# A nanobody against a DoxX family membrane protein

The surface this nanobody covers belongs to a DoxX family membrane protein from a Chloroflexota bacterium. It combines helical stretches bearing acidic and basic side chains with a loop whose backbone is open to hydrogen bonding.

Target sequence, possibly one domain of the protein: MALTQHLVVRTARLALAGVWLHQGLWAKILDRDPSHREIVGRLPGMSPGRARDVTIAIGVGEVAMAAWIVSGFKPRTCAAAQTALMAGFNAGALTFARDELTSPRRLLMRNAGITALAWLAAWR

Starting nanobody: QVQLQESGGGLVQAGGSLRLSCAASGSTLSKYNVGWYRQAPGKQREFVAISYPRSTNYAGSVKGRFTISRDNAKNTVYLQMNSLEPEDTAVYYCNVYRGVREYWGQGTQVTVSA

Folding the sequences together gives this model.
């Protein structure tokens, strides 16, 4: 029983850290998925250059989230932070950049899965 | 490859208006982001306006005076510049991009005399 719970929690934490690292470093900092800076560019008054800079800053924050997840420090607080960040990003994208989204349903389902994983990783 | 040809620049008195055009060939603009940048002598190139397929953004210094628009039938993007001031004097460049693909025009000179 305890071994199964430890394996599930550890696996969830590693998978989750991988997701945040991929989104922060590969997609945003390295600009391998330009859709992110195009979404940021839809914000009122946003230039393409500023959108790139903001996207990099978001990416740095997401890499920091991956490190927090791996650390195991305050896992319930970490899960709450992940949930709040995803909710904020999704609200912004749906409000300002819906034309850039290929499938809002897929976005919401993926984020529900990541949210469930975040709270699984926080399971005592 | 996308090729861009700007036109519509020239000399105008302060308070006047000009309309810049950016005509594209080699691909349709309907899914591209199309923007205008400008560069005054001795200064860095600065953002002016951008047209996404369904929305627009402007630099604060030109908001309310400049209007970007599209004519997909002519595969052309326009920048209507009203209430021009000497500070608007620059070479104006058309920029077209989507994702990692990016294309620039040669530029058109706009000169606003006092």
């Amino acid at each position: 029983m305890a071994l199964t719970q430890h394996l599930v929690v550890r696996t969830a934490r590693l998978a989750l850290a991988g997701v945040w690292l991929h989104q922060g470093l590969w997609a945003k900092i390295l600009d391998r998925d330009p859709s992110h800076r195009e979404i940021v560019g839809r914000l009122p008054g946003m230039s393409p250059g500023r959108a790139r800079d903001v996207t990099i800053a978001i990416g740095v924050g997401e890499v920091a989230m991956a490190a927090w997840i791996v650390s195991g420090f305050k896992p319930r607080t970490c899960a709450a932070a992940q949930t709040a960040l995803m909710a904020g990003f999704n609200a912004g994208a749906l409000t300002f950049a819906r034309d850039e989204l290929t499938s809002p349903r897929r976005l919401l389902m993926r984020n529900a899965g990541i949210t469930a994983l975040a709270w699984l990783a926080a399971w005592r | 490859q996308v090729q861009l040809q700007e036109s519509g620049g020239g000399l105008v008195q302060a308070g006047g208006s000009l309309r810049l055009s950016c005509a594209a060939s080699g691909s349709t603009l309907s899914k591209y982001n199309v923007g205008w940048y400008r560069q005054a002598p001795g200064k860095q190139r600065e953002f002016v306006a951008i047209s996404y397929p369904r929305s627009t953004n402007y630099a604060g210094s030109v908001k309310g005076r400049f209007t970007i628009s599209r004519d997909n039938a002519k595969n052309t993007v326009y920048l209507q510049m009203n209430s021009l001031e000497p500070e608007d004097t620059a070479v104006y460049y058309c920029n077209v991009y989507r994702g990692v693909r990016e294309y620039w025009g040669q530029g058109t000179q706009v000169t606003v005399s006092a």

Every structure and effect described here comes from computational prediction, not from measurement. Numbering is sequential along each chain and follows no antibody scheme. Each variant is compared with the parent, the best design up to that point, and substitutions are always in the binder.

## CDR2 and CDR3 across the target's helices and loop

What happens when P53I in CDR2 is combined with G99E in CDR3?

Prediction: The pair is computed to be unfavorable. In the parent, binder P53 grazes target R42, and the G99 backbone hydrogen-bonds to target R37 and E38. The variant has no reliable pose. A new carboxylate beside E38 may be repelled, though either substitution could be responsible.

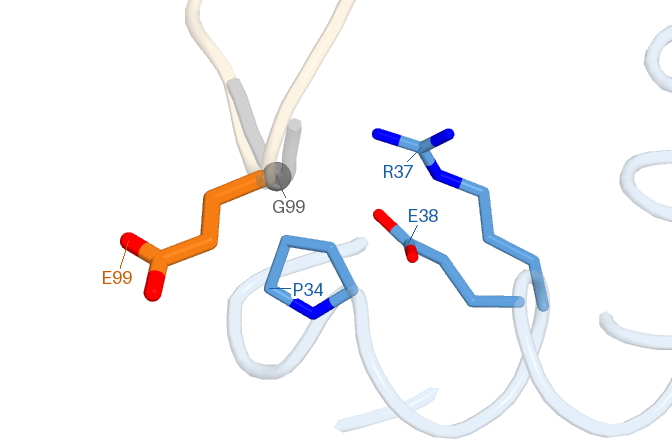
G99E overlaid on the parent's pose near target P34, R37 and E38, with the old side chain gray, the new one orange and target residues blue. In every panel, a dashed line is a polar contact in that particular model; the description keeps to bonds found in a majority of the models.

How does N57M in CDR2 fare alongside R98W in CDR3?

Prediction: This is a predicted loss. Binder N57 hydrogen-bonds to the backbone of target G41, L43 and G45, while R98 forms salt bridges with target E38 and E100. Methionine lacks the amide and tryptophan the charge, which may be why the variant cannot be placed with confidence.

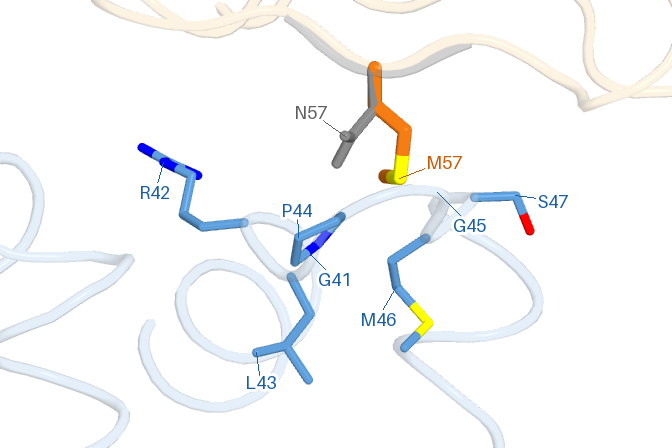
N57M overlaid on the parent's pose, beside target G41 through S47.

What about N57R with G99H?

Prediction: The combination is computed to be unfavorable, and its placement is uncertain. Arginine can donate hydrogen bonds but may be too long for the target backbone that binder N57 reaches. Histidine could also disturb the binder's backbone bonds to target R37 and E38.

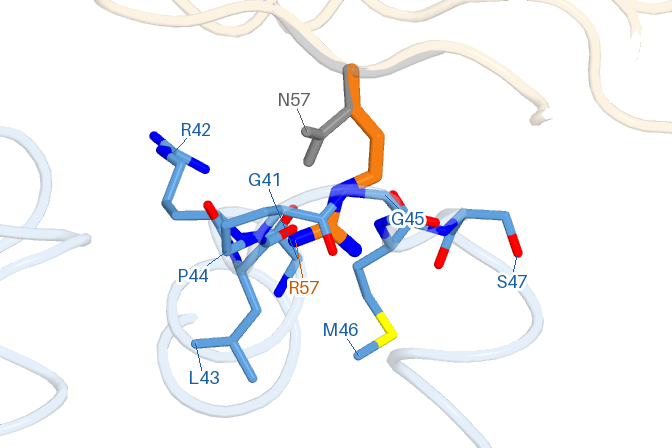
N57R overlaid on the parent's pose, beside target G41 through S47.

What follows from replacing two arginines, with R54S and R98I?

Prediction: A predicted loss follows. Binder R54 rests against target D99, and R98 pairs with target E38 and E100. With no dependable pose for the variant, one can only infer that stripping positive charge from opposite these acids hurts.

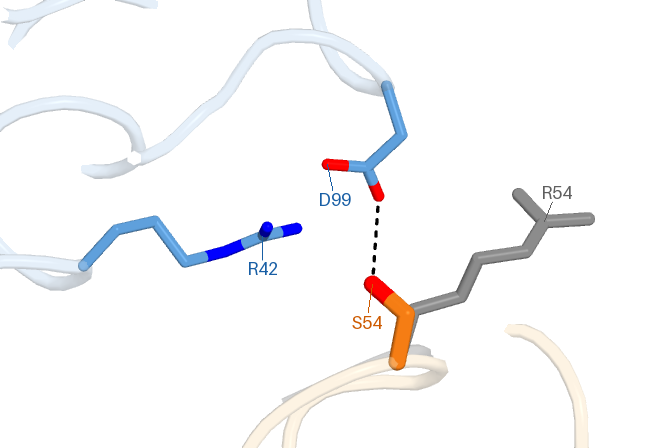
R54S with target R42 and D99.

How do Y58T in CDR2 and Y97K in CDR3 change things?

Prediction: Together they are computed to be unfavorable. Binder Y58 only brushes target G45, and Y97 lies lightly against target R37, E38 and P48. Such faint contacts do not explain why the pose becomes uncertain. The rings may help support the binder's own loops.

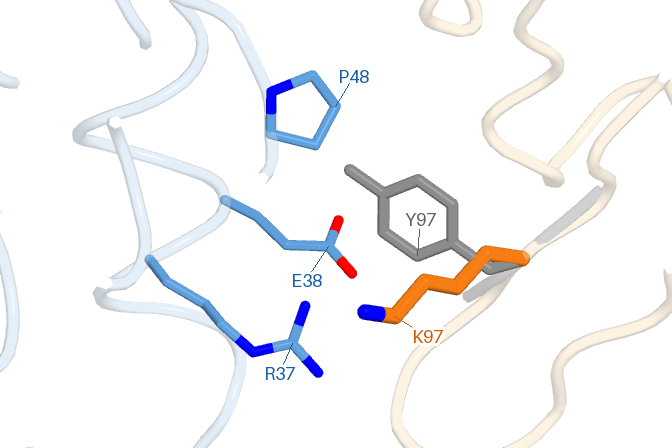
Y97K overlaid on the parent's pose, near target R37, E38 and P48.

What does N57V do when paired with G99E?

Prediction: The result is a predicted loss, with no convincing arrangement of the complex. Valine's side chain cannot make binder N57's hydrogen bonds to the target backbone, and glutamate again brings negative charge toward target E38. Their effects cannot be separated.

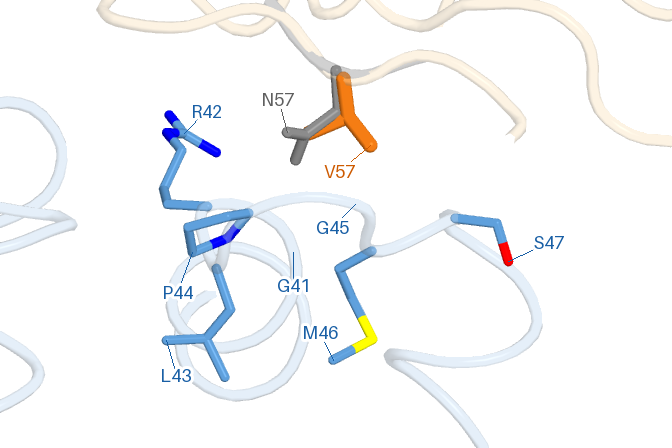
N57V overlaid on the parent's pose, beside target G41 through S47.

## The loops around target E38 and R42

What is the effect of P53V alone?

Prediction: It is computed to be unfavorable. Binder P53 hardly meets target R42, yet valine leaves the pose in doubt. Proline restricts the backbone, so its value may lie in shaping CDR2 for the neighboring residues.

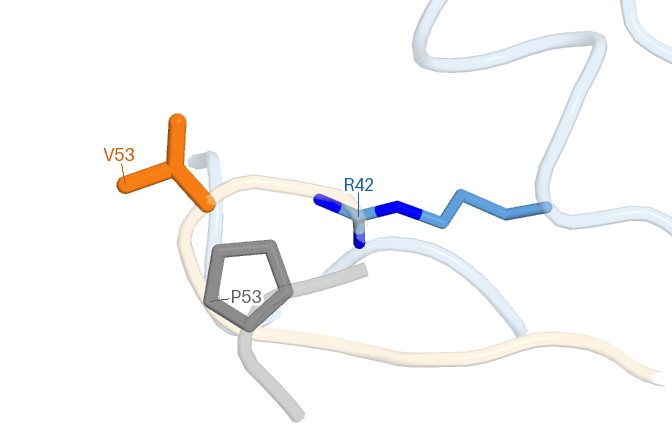
P53V with target R42.

And R98P alone?

Prediction: This substitution brings a predicted loss, and no trustworthy pose emerges. Proline removes the charge that pairs with target E38 and E100. It also constrains the backbone next to binder G99, so both lost attraction and altered loop shape are plausible causes.

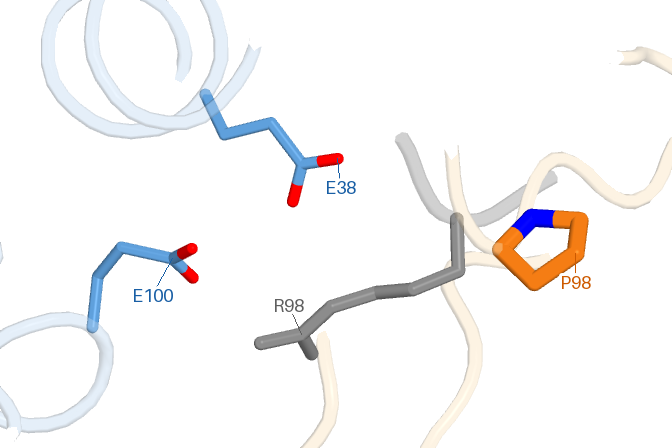
R98P overlaid on the parent's pose, near target E38 and E100.

How do N33Y in CDR1 and Y52W in CDR2 perform?

Prediction: They are computed to be unfavorable. Binder N33 hydrogen-bonds to target E38, while Y52 lies against target G41 and R42 and bonds to the G41 backbone. Both replacements are bulkier, and crowding could explain the lack of a settled pose.

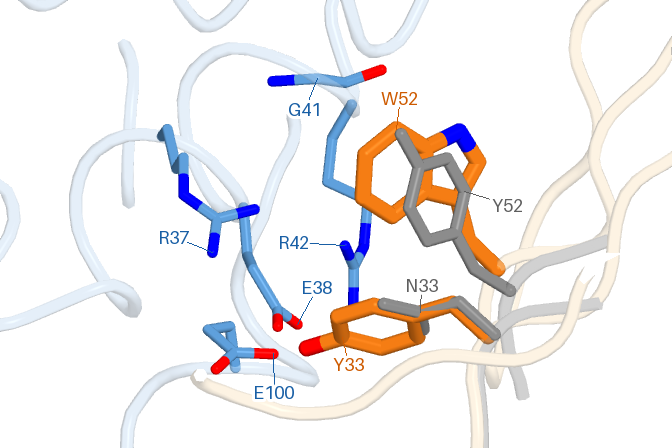
Y52W and N33Y overlaid on the parent's pose, near target R37, E38, G41, R42 and E100.

## The flanks of the interface

What comes of I50P with S55W, both in CDR2?

Prediction: The variant shows a predicted loss and cannot be positioned reliably. Binder I50 sits against target P48, and S55 skims target R42. Proline may distort the strand leading into the loop, or tryptophan may be too large for its site.

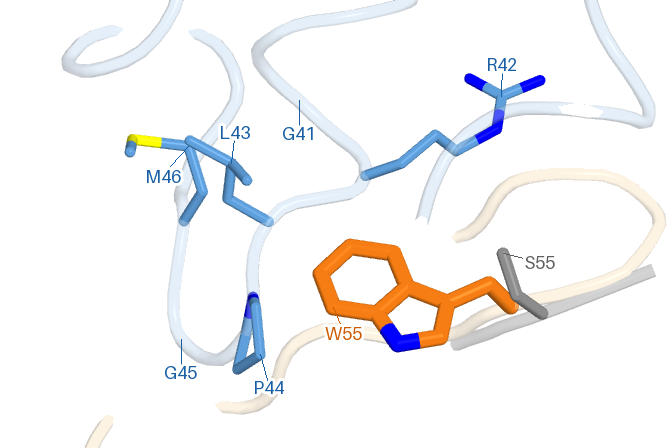
S55W overlaid on the parent's pose, beside target G41 through M46.

What comes of S55Q with V100F in CDR3?

Prediction: The pair is computed to be favorable. Binder S55 and V100 make only glancing contacts, the first with target R42 and the second with target P34 and R37. Now Q55 lies along R42 and hydrogen-bonds to its backbone, while F100 covers target D31, R32 and P34. Longer reach and a broad ring seem to suit these edges, though this variant cannot apportion the credit. It becomes the parent.

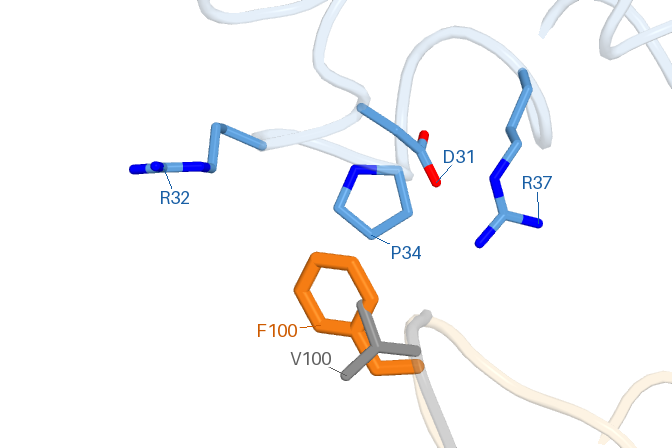
V100F with target D31, R32, P34 and R37.

How does this parent respond to P53K and G99D?

Prediction: It suffers a large predicted loss, and the pose is no longer credible. Lysine replaces the binder proline that grazes target R42 and D99, possibly loosening CDR2. Aspartate puts an acid where the binder backbone meets target R37 and E38, and may be repelled by the latter.

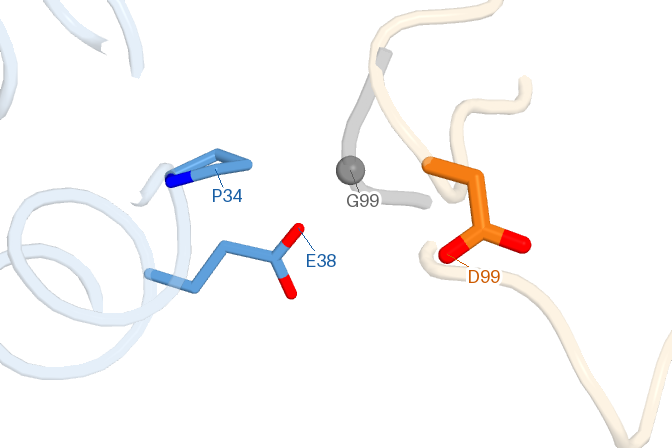
G99D overlaid on the parent's pose, near target P34 and E38.

What if Q55S is combined with F100I?

Prediction: That is computed to be unfavorable. Serine gives up binder Q55's hold on target R42 and makes no lasting contact. Isoleucine still meets target P34 but not D31 or R32. Both flanks lose contact, so either could account for the outcome.

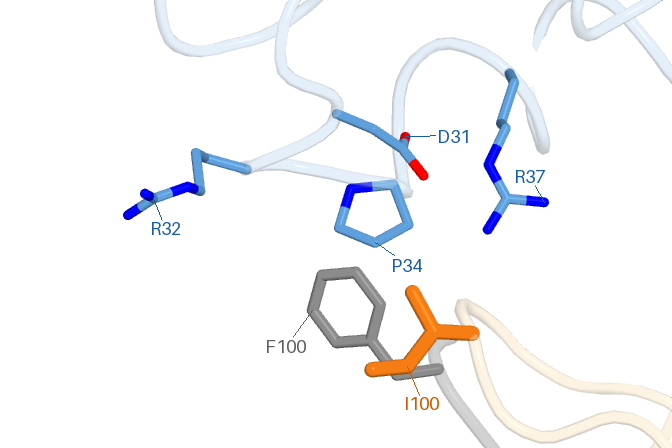
F100I with target D31, R32, P34 and R37.

## From CDR1 to CDR3 along the binding face

What does N33R do by itself?

Prediction: It causes a large predicted loss. Binder N33 hydrogen-bonds to target E38, and arginine might seem a natural partner for that acid, but the variant finds no secure pose. The site may have room only for a short side chain, and target R42 could repel the added charge.

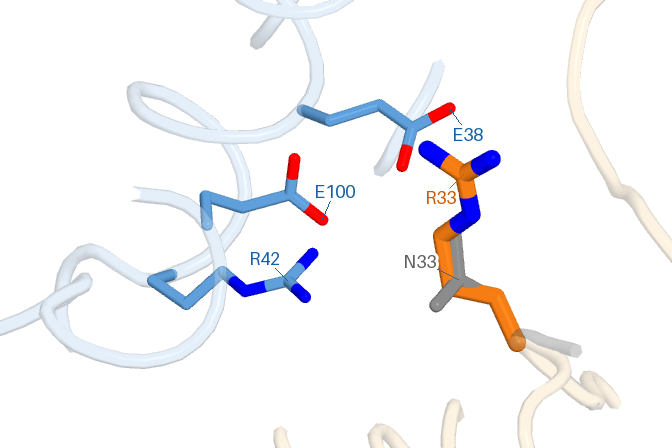
N33R overlaid on the parent's pose, near target E38, R42 and E100.

How does Y52L fare with R98S?

Prediction: The pair is computed to be strongly unfavorable, leaving the placement unresolved. Leucine lacks the ring and hydroxyl that binder Y52 presents to target G41 and R42. Serine is uncharged and probably too short to replace R98's links to target E38 and E100.

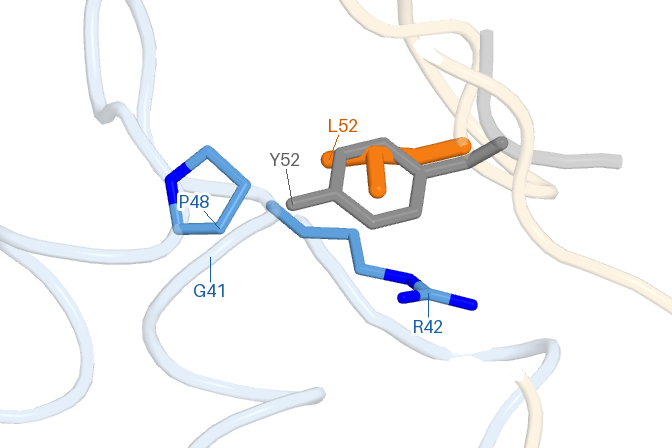
Y52L overlaid on the parent's pose, near target G41, R42 and P48.

What is the effect of Q55G?

Prediction: It is computed to be about neutral, and the parent is kept. Glycine loses the contacts with target R42, but binder R54 gains a backbone hydrogen bond to that residue and settles against target D99. Meanwhile binder N33 releases target E38, and binder I50 and Y97 leave target P48. The interface appears able to rearrange and do without glutamine.

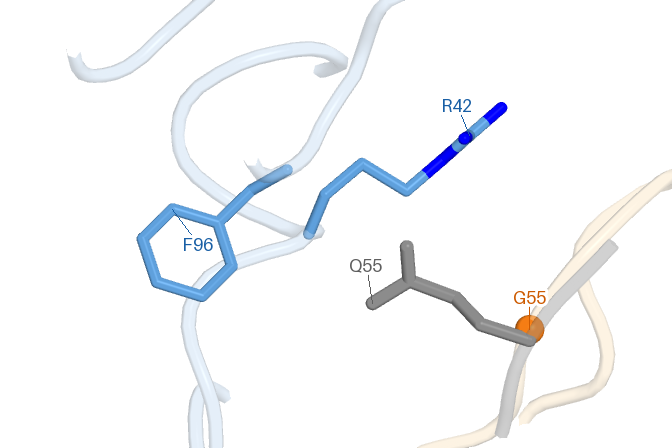
Q55G with target R42 and F96.

And of F100L?

Prediction: Here there is a predicted loss. Like isoleucine, leucine keeps the contact with target P34 but misses D31 and R32. Because this substitution stands alone, it suggests that the broad ring matters beyond simple hydrophobicity, and that F100 contributed to the earlier gain.

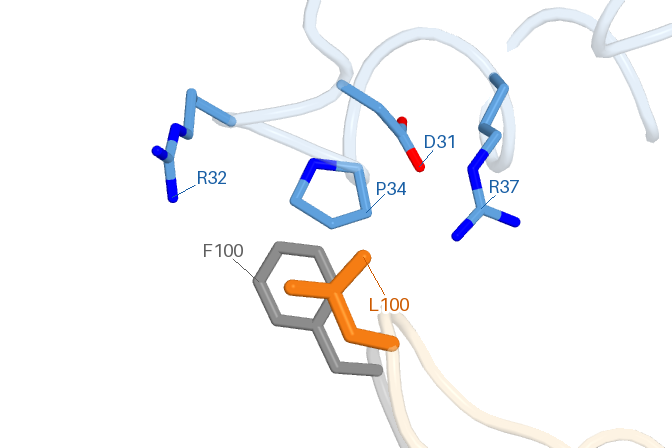
F100L with target D31, R32, P34 and R37.

What happens with R98H and G99R together?

Prediction: The combination is computed to be favorable. Binder R98 pairs with target E38 and E100 but sits close to the like charge of target R42. H98 instead rests against both acids and hydrogen-bonds to E100. Binder R99 keeps glycine's backbone bonds, lies along target P34, S35 and E38, and forms a salt bridge and a backbone-directed hydrogen bond with target E100.

Moving the charge along by one position may preserve attraction while easing repulsion, although neither substitution is tested alone. Elsewhere, binder N33 and P53 gain contacts with target R42 and Q55 bonds to target G41, while binder Y52 and N57 lose some bonds to the target backbone. Both substitutions are carried forward.

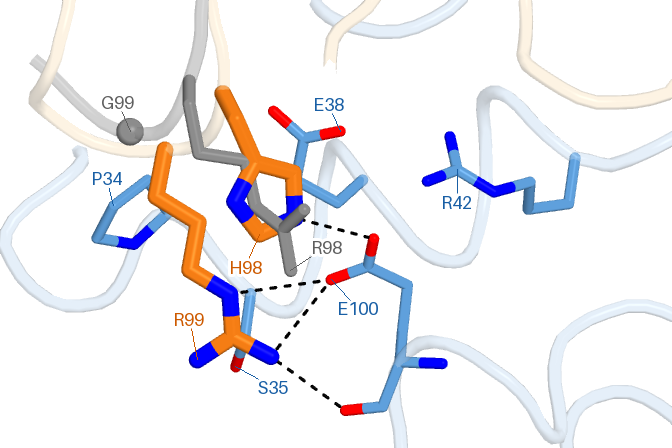
G99R and R98H with target P34, S35, E38, R42 and E100.

What does I50V do in this parent?

Prediction: It yields a predicted gain and is kept. Binder I50 touches target P48, whereas the shorter valine makes no consistent contact, so local packing does not explain the result. Binder Y52 and N57 regain their bonds to the target G41 backbone, and P53 shifts from target R42 to D99. Binder Q55 loses bonds to target G41 and L43. The smaller side chain may let CDR2 seat differently.

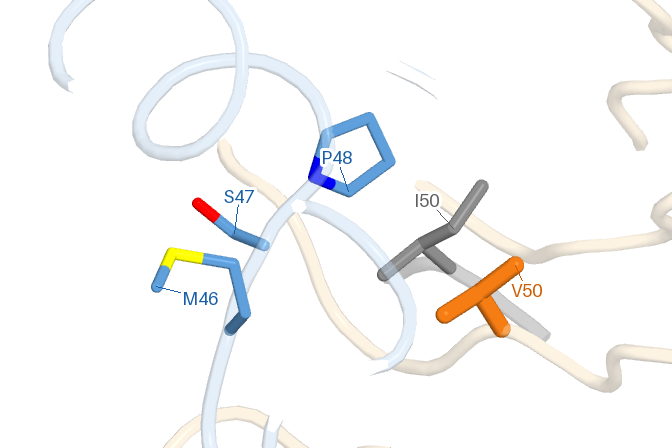
I50V with target M46, S47 and P48.

## The whole interface

The best design carries I50V, S55Q, R98H, G99R and V100F. It shows a large predicted gain over the start, and its modelled interface is moderately confident.

Final nanobody: QVQLQESGGGLVQAGGSLRLSCAASGSTLSKYNVGWYRQAPGKQREFVAVSYPRQTNYAGSVKGRFTISRDNAKNTVYLQMNSLEPEDTAVYYCNVYHRFREYWGQGTQVTVSA

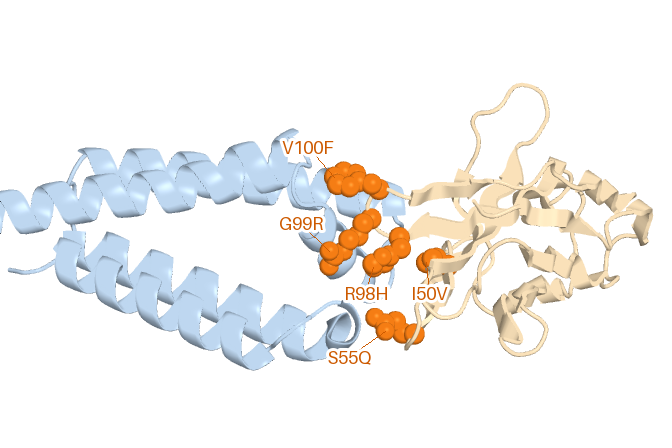
The final complex, with the target pale blue, the binder pale orange and side chains that differ from the start as orange spheres.

At target E38 and E100, the predictions favor a positive charge and hydrogen-bonding partners in CDR3, best supplied here by binder H98 with R99. A short polar N33 serves target E38 and R42. Beside target R32 and P34, aromatic F100 is preferred to leucine.

Along the target backbone from G41 to M46, the predictions favor keeping binder Y52 and N57 as hydrogen-bond partners, though neither is varied alone. Binder P53 and R54 meet target D99, with proline probably shaping the loop. Near target P48, binder F47 and Y97 supply aromatic packing, and position 50 does better with valine than isoleucine. Position 55 accepts glutamine or glycine.

The predictions argue against bulky residues at binder 33, replacing P53, and removing the charge at 98 without supplying one next door. Acids at binder 99 also look best avoided, although they appear only in paired substitutions.